# Side-chain replacements in a minibinder against CheW

The target is the chemotaxis protein CheW from Methanospirillum.

Target sequence: MELSEIESGMSKYTDHNTHSISKKETSKKKDIEYLQFVEFTLGTEFFAINLFNTKEVITPTEITPLPSTPVYIRGVMDLRGTITTIVDLKILLQIPETEKGKKKSRIIILDSNPSEKPVGILVDDVYSVSTHHSSDIERDAEDVSHSNRFILGVIRQNKASGQKLVLWIDIQKIRDSIKSEL

Starting binder: DDDVRSVTVELYPKRTGNGPTAVVVFTRYDDDDDDDPDITIYRLDVPASIADIIDAVFDFIDAAGYRPKSIDIELDDDDRATITIRFRRVPPQQ

Co-folded model of the target and the binder:
């Protein structure tokens, strides 16, 4: 994406408004990988999925329950004519419900190829979209990923209040685990 | 001034074999709750020009009844663009 393309596309909106356009230098080194994530909560715990596994993040609408499905299948939702299965991720990952309940709920619609059935995951709060350097991500951490088959890695965030751990969810394993129920 | 809001639009481009795609992240901040933003994500699965994406963002803001006050654009080394638009709600007509 070139700066000149952005300047050209913005030209008709900048004539009457205060504006600035700049290029930020990064400290990235050659062959360094950055990944982007959608960060969300389940209860009091922090999770993330790769941004590019996400098609949409929406506020839940009416979900039609399905009989004879596991409890983690909340039901189906009609998204502009597409019937989408909604997975309650808190139940699937066995995260305890808190007394404060859901102050917020969001549905993350997963990116899918045309041969896959549409799936959305119900989460509590989607609070951030973030970029992390690969060195901040511990893939296949033995204490976490081996004890929970849905965790691909751990993102370590150093905050003034201490270190925050965000658990990176393996979307493909989510899809595999529910495939027989679709 | 008491109804000034901001929308941050982040464009995350990814080049594919079928041309460029992008994820558009809209983060809206209300004046009273900067710690609780409303995040909407929309993925463009079909290639679009940068100008078309920008037009769509401003059409959305205009349709919501806002007018821009200031526009800041930042592009980094991985071609991510952040468009921060501060705007004022157009008062209801009357």
């Amino acid at each position: 994406m070139e700066l000149s393309e952005i300047e050209s596309g913005m030209s008709k909106y900048t004539d009457h408004n205060t504006h600035s356009i700049s290029k930020k230098e990064t400290s990235k080194k050659k062959d360094i990988e950055y990944l982007q994530f959608v960060e969300f909560t389940l209860g009091t715990e922090f999770f993330a999925i790769n941004l590019f596994n996400t098609k949409e993040v929406i506020t839940p609408t009416e979900i039609t329950p399905l009989p004879s499905t596991p409890v983690y299948i909340r039901g189906v939702m009609d998204l502009r004519g597409t019937i989408t299965t909604i997975v309650d991720l808190k139940i699937l990952l066995q995260i305890p419900e808190t007394e404060k309940g859901k102050k917020k709920s969001r549905i993350i619609i997963l990116d899918s190829n045309p041969s896959e059935k549409p799936v959305g995951i119900l989460v509590d709060d989607v609070y951030s979209v973030s970029t992390h350097h690969s060195s901040d991500i511990e893939r296949d951490a033995e204490d976490v990923s081996h004890s929970n088959r849905f965790i691909l890695g751990v993102i370590r965030q150093n905050k003034a209040s201490g270190q925050k751990l965000v658990l990176w969810i393996d979307i493909q394993k989510i899809r595999d685990s529910i495939k027989s129920e679709l | 001034d008491d109804d000034v809001r901001s929308v941050t639009v982040e464009l995350y481009p990814k080049r594919t074999g079928n041309g460029p795609t992008a994820v558009v992240v809209f983060t809206r901040y209300d004046d009273d709750d900067d710690d609780d933003p409303d995040i909407t994500i929309y993925r463009l699965d079909v290639p679009a020009s940068i100008a078309d994406i920008i037009d769509a963002v401003f059409d959305f803001i205009d349709a919501a009844g806002y007018r821009p006050k200031s526009i800041d654009i930042e592009l980094d080394d991985d071609d991510r663009a952040t468009i921060t638009i501060r705007f004022r709600r157009v008062p209801p007509q009357q």

All structures and outcomes described here are computed predictions, untested by experiment.

## Ala51→Met and Arg80→Glu

The variant carrying Ala51→Met and Arg80→Glu scores above the starting design and becomes the template, the best design so far. In the binder's helix, Ala51 only grazes target Gly9, whereas methionine rests against both Gly9 and Met10. Its flexible, nonpolar chain plausibly fills the space beside the glycine. Binder strand position 80 gives up a hydrogen bond to target Thr131, although the two effects cannot be separated.

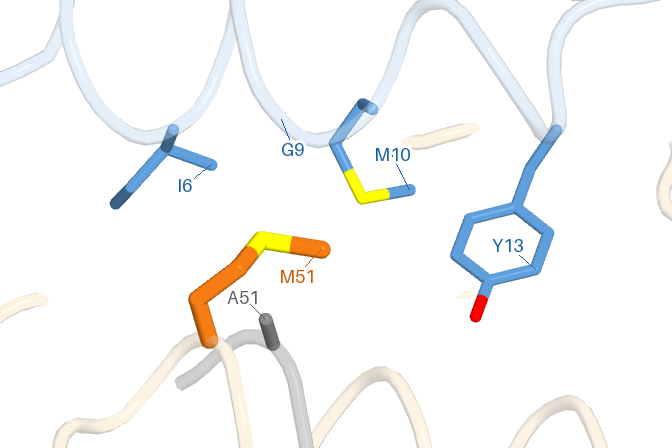
Ala51→Met, with the old side chain gray, the new one orange, and target Ile6, Gly9, Met10 and Tyr13 blue. These views use one predicted model apiece and draw its polar contacts as dashes; the discussion ignores those that don't recur across predictions.

## Tyr42→Arg and Pro68→Leu

Together, Tyr42→Arg and Pro68→Leu are predicted to stabilize the complex, and both strand replacements are kept. Binder Pro68 skims target Tyr13, Thr18 and His19, while leucine settles against Thr14; it also generally suits a strand better than proline does. Binder position 42 trades contact with target Glu56 for a place near the like-charged target Arg80, which does not explain the gain.

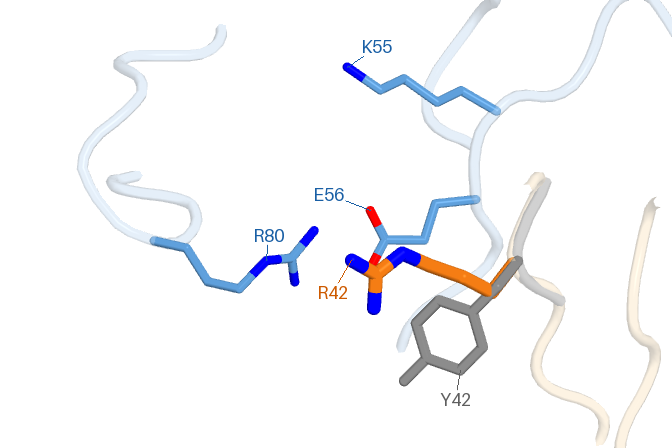
Tyr42→Arg beside target Lys55, Glu56 and Arg80.

## Thr21→Ile and Ile41→Val

With Thr21→Ile and Ile41→Val, both in binder strands, the modelled interaction gets weaker, and the template stands. Ile21 gains contact with target Phe52. The shorter Val41 stays paired with target Val57 but no longer reaches Val38 or Leu51. The binder also shifts, and its helix loses contacts with target Met1, Gly9 and Met10, which may outweigh the new packing.

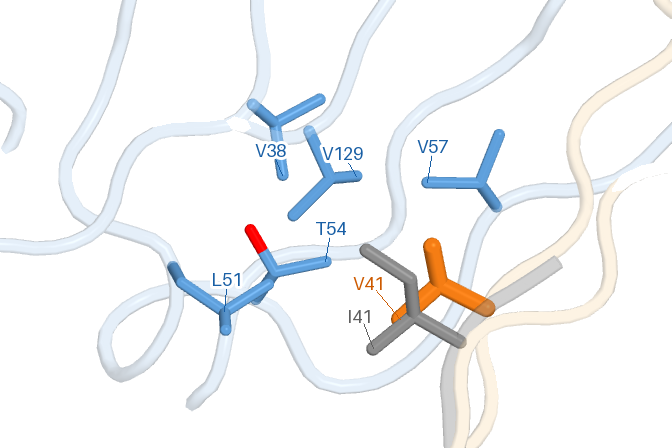
Ile41→Val among target Val38, Leu51 and Val57.

## Pro37→Met, Arg43→Tyr, Arg67→Phe and Lys69→Arg

Combining Pro37→Met, Arg43→Tyr, Arg67→Phe and Lys69→Arg is expected to hurt greatly, and none is retained. The variant cannot be placed reliably, so only the old contacts offer clues. Binder strand residue Arg43 forms a salt bridge with target Asp111 and a hydrogen bond to the Phe52 backbone; the other positions make little or no contact. Tyrosine cannot supply that charge, a possible cause.

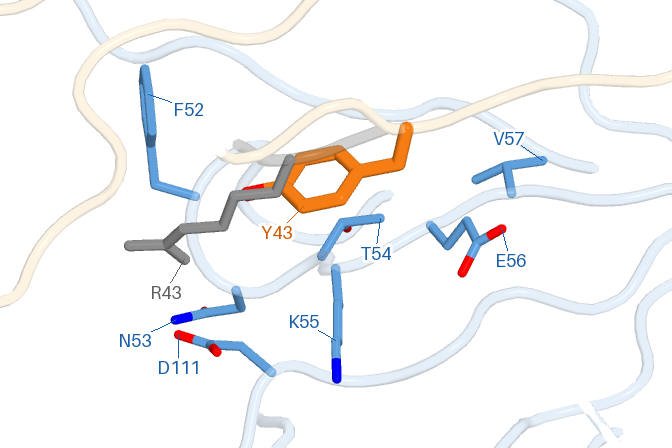
Arg43→Tyr near target Phe52, Lys55 and Asp111, with the variant laid onto the template's pose.

## Tyr12→Trp, Ile41→Lys, Lys69→Glu and Glu74→Gln

The variant with Tyr12→Trp, Ile41→Lys, Lys69→Glu and Glu74→Gln scores far below the template and is dropped. No dependable bound arrangement emerges. In the template's strands, Tyr12 touches target Gln36, Leu51 and Val129, Glu74 meets target Lys24 and Thr26, and Lys69 is peripheral. Binder Ile41 sits among target Val38, Leu51 and Val57, where burying a lysine's charge is probably costly, though the other replacements may contribute.

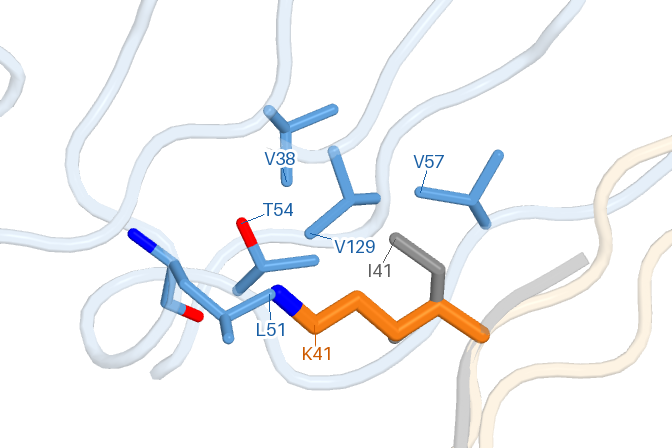
Ile41→Lys among target Val38, Leu51 and Val57, with the variant superimposed on the template's pose.

## Arg43→Lys and Leu75→Ile

The strand replacements Arg43→Lys and Leu75→Ile are predicted to destabilize the complex, so the template is unchanged. Lysine preserves the salt bridge to target Asp111 but loses arginine's hydrogen bond to the Phe52 backbone. Binder Ile75 loses contact with target Leu3, and its backbone pairs with target Ser22 and Lys24 instead of Lys24 and Thr26. A new salt bridge from binder Asp77 to target Lys23 apparently fails to compensate.

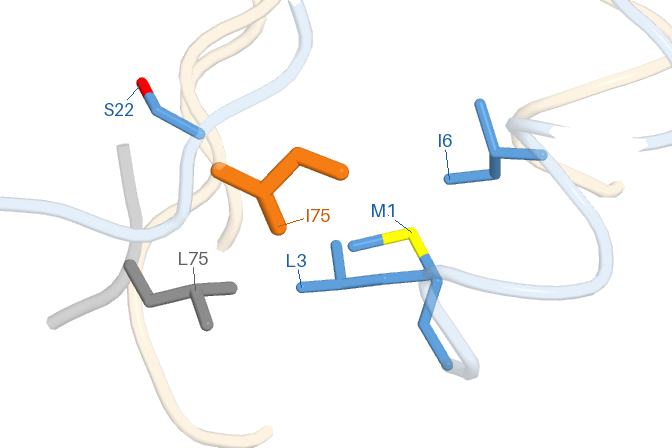
Leu75→Ile near target Leu3, Ile6 and Ser22, with the old binder laid onto the new pose.

## Asp55→His and Asp77→Ala

A binder with Asp55→His and Asp77→Ala is predicted to bind worse and is set aside. In its helix, Asp55 makes a salt bridge to target Lys12 and a hydrogen bond to Tyr13; histidine merely leans on that tyrosine. At strand position 77, alanine removes a like-charge approach to target Glu25 but also a hydrogen bond to the Lys28 backbone. These polar losses may explain the result, along with binder Met51 leaving target Met10.

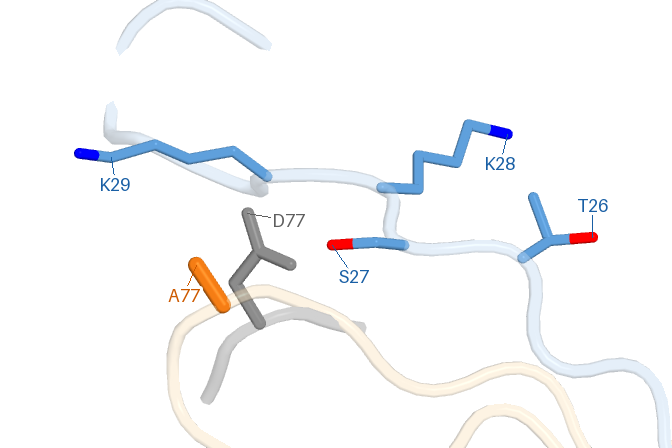
Asp77→Ala beside target Thr26, Ser27, Lys28 and Lys29.

## Asp33→Leu, Asp36→Glu, Arg67→Lys and Asp78→Glu

After Asp33→Leu, Asp36→Glu, Arg67→Lys and Asp78→Glu, the modelled interaction gets much weaker, and the template is retained. Of the original binder residues, only loop residue Asp36 makes steady contact, forming a salt bridge with target Lys104 near Asp125. Glutamate keeps that charge, and the variant's placement is uncertain, so the contacts leave this decline unexplained.

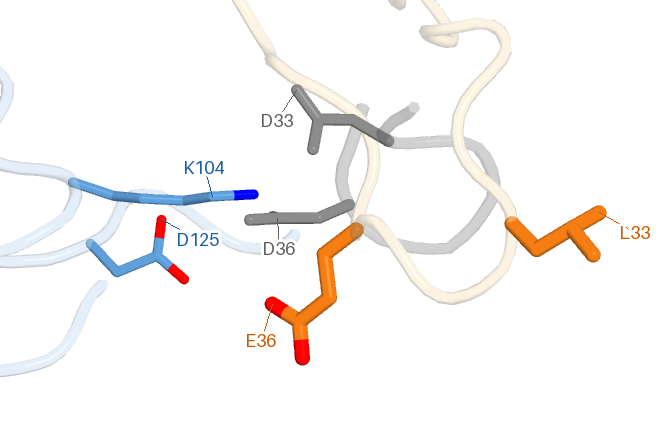
Asp36→Glu and Asp33→Leu with target Lys104 and Asp125.

## Tyr12→Ile and Ile73→Tyr

Pairing Tyr12→Ile with Ile73→Tyr is predicted to destabilize the complex severely, and neither strand replacement is kept. Binder Ile12 retains target Leu51 and gains Phe52 but loses Gln36 and Val129. Binder Tyr73 reaches target Leu3, Glu7, Met10 and Lys23, yet loses backbone pairing with Ser22, while binder Met51 parts from target Met10. Despite its added contacts, the bulky ring may disturb the surrounding fit.

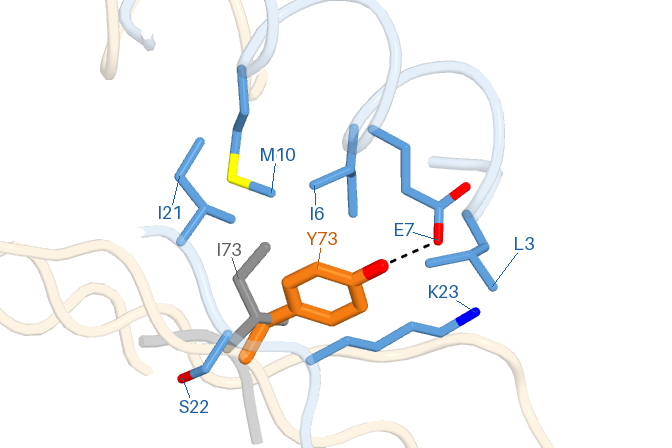
Ile73→Tyr among target Leu3, Glu7, Met10, Ser22 and Lys23.

## Ile39→Gly and Asp55→Tyr

With Ile39→Gly and Asp55→Tyr, the variant is predicted to bind far worse and is discarded. Its position on the target is unresolved. Glycine removes the side chain that lies against target Val126, Tyr127 and Ser128, and may loosen the binder's strand. Tyrosine in the helix cannot reproduce the salt bridge to target Lys12. Either loss could matter.

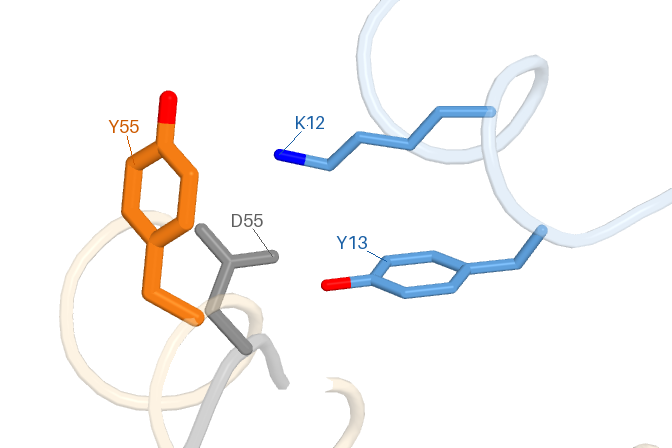
Asp55→Tyr beside target Lys12 and Tyr13, with the variant laid onto the template's pose.

## Ile41→Val, Arg43→Lys and Asp76→Leu

The combination of Ile41→Val, Arg43→Lys and Asp76→Leu is expected to help, and it becomes the template. Binder Val41 and Lys43 shed some contacts but keep backbone pairing with target Val57 and Lys55, and the salt bridge to target Asp111 survives. At binder strand position 76, aspartate only brushes target Thr26, whereas leucine lies against Tyr34. Since the other two replacements appear earlier in lower-scoring variants, this nonpolar contact is a plausible, but not isolated, source of the gain.

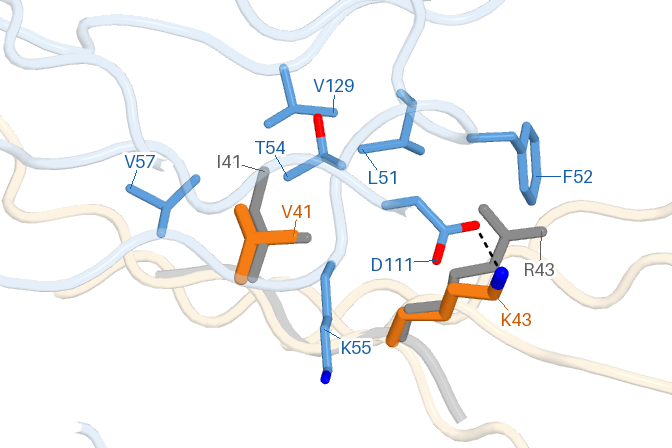
Ile41→Val and Arg43→Lys with target Leu51, Lys55, Val57 and Asp111.

## Lys14→Arg and Val23→Phe

The variant bearing Lys14→Arg and Val23→Phe scores below the template and is not adopted. Both binder strand positions keep their contacts, with Arg14 adding a hydrogen bond to target Gln36 and Phe23 reaching beyond target Leu51 and Phe52 to Thr54. However, binder Tyr12 loses target Phe52, suggesting that the new ring crowds an occupied patch.

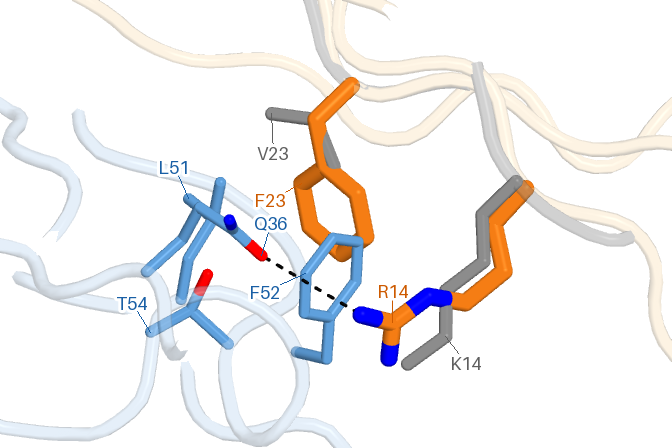
Val23→Phe and Lys14→Arg near target Gln36, Leu51, Phe52 and Thr54.

## Ala22→Val and Leu75→Ile

Introducing Ala22→Val and Leu75→Ile makes the modelled interaction far weaker, so the template stays. Binder strand position 22 has no lasting target contact before or after, and Ile75 loses target Leu3. The binder moves, breaking its Arg42 salt bridge to target Glu56 and helix contacts with target Ile6 and Gly9. Valine may act indirectly, through the binder's own packing.

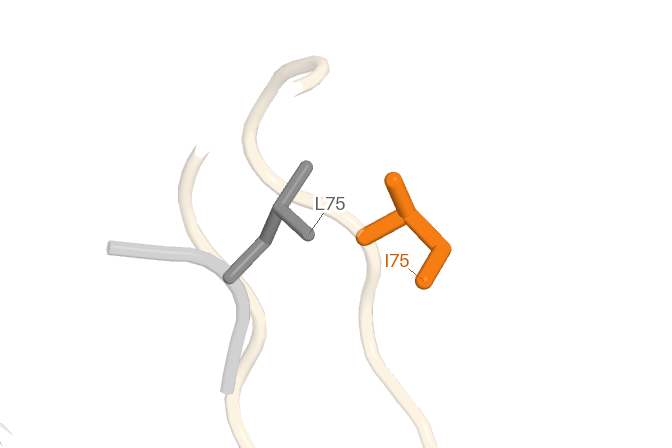
Leu75→Ile, with the old binder laid onto the new pose.

## Ile50→Leu, Ile54→Leu, Ile73→Met and Asp78→Asn

Together, Ile50→Leu, Ile54→Leu, Ile73→Met and Asp78→Asn are expected to hurt and are not carried forward. In a shifted pose, binder helix positions 50 and 54 lose target Met1, Ile6 and Met10, and strand position 73 loses backbone pairing with target Ser22. Loop residue Asn78 only skims target Ile32 and Tyr34. Side-chain shape appears to matter even when nonpolar character is conserved.

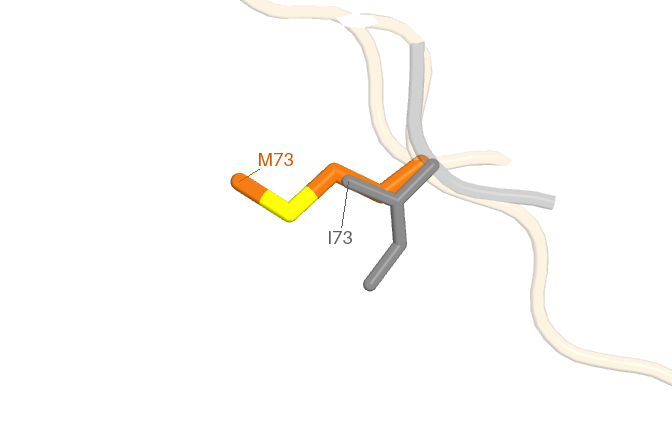
Ile73→Met, with the old binder superimposed on the new pose.

## Lys14→Arg, Thr27→Ser, Asp30→Arg and Leu75→Ile

The variant with Lys14→Arg, Thr27→Ser, Asp30→Arg and Leu75→Ile is predicted to bind better and becomes the template. Binder Arg14 again hydrogen-bonds to target Gln36. This time Ile75 keeps target Leu3 and gains backbone pairing with Lys24 and Thr26, so its effect seems to depend on context. Binder Ser27 makes no steady contact, and loop residue Arg30 approaches the like-charged target Lys104, which gains a salt bridge with binder Asp38. Binder Asp78 pairs with the backbone of target Met1, while the links to target Glu56 and Tyr34 disappear. No single replacement can take the credit.

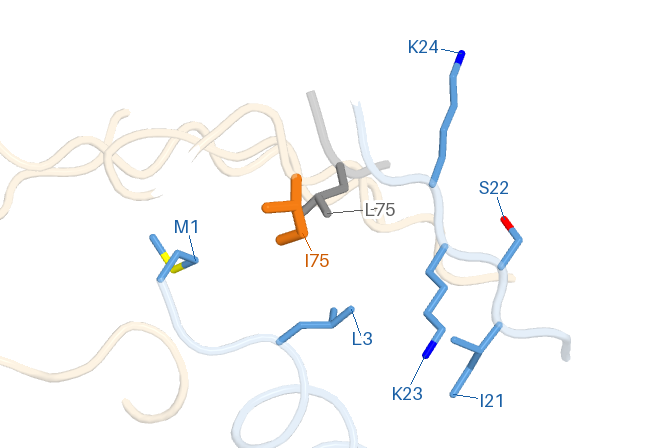
Leu75→Ile near target Met1, Leu3, Ser22 and Lys24.

## What CheW wants from a binder

This last variant is the best overall, scoring far above the starting design with a confidently predicted interface.

Final binder: DDDVRSVTVELYPRRTGNGPTAVVVFSRYRDDDDDDPDITVRKLDVPASIMDIIDAVFDFIDAAGYRLKSIDIEILDDDEATITIRFRRVPPQQ

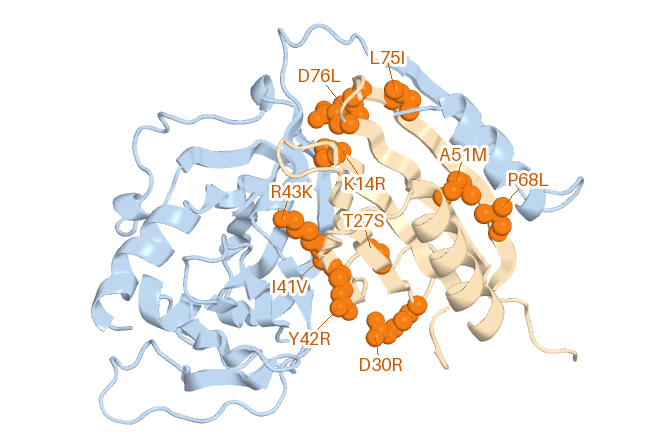
The final complex, with the target pale blue, the binder pale orange and side chains that differ from the start as orange spheres.

The predictions favor backbone pairing along two binder strands: positions 41 and 43 with target Val57 and Lys55, and positions 69 to 75 with target Ser20 to Thr26. They favor nonpolar side chains at binder Met51, Ile54 and Phe58 around target Met10, at Ile73 and Ile75 against target Leu3, and at Ile39 against target Val126 to Ser128. Binder Tyr12 and a compact Val23 cover target Leu51 and Phe52. Preferred charges are positive at binder position 43, facing target Asp111, and negative at 55, facing target Lys12, and at 36 and 38, facing target Lys104.

Because every variant combines replacements, the warnings are tentative. The predictions disfavor variants with a charge at binder position 41, glycine at 39, aromatic rings at 23 or 73, or lost salt bridges at 43 or 55. They also disfavor adding contacts at the expense of the helix's fit against target Met10.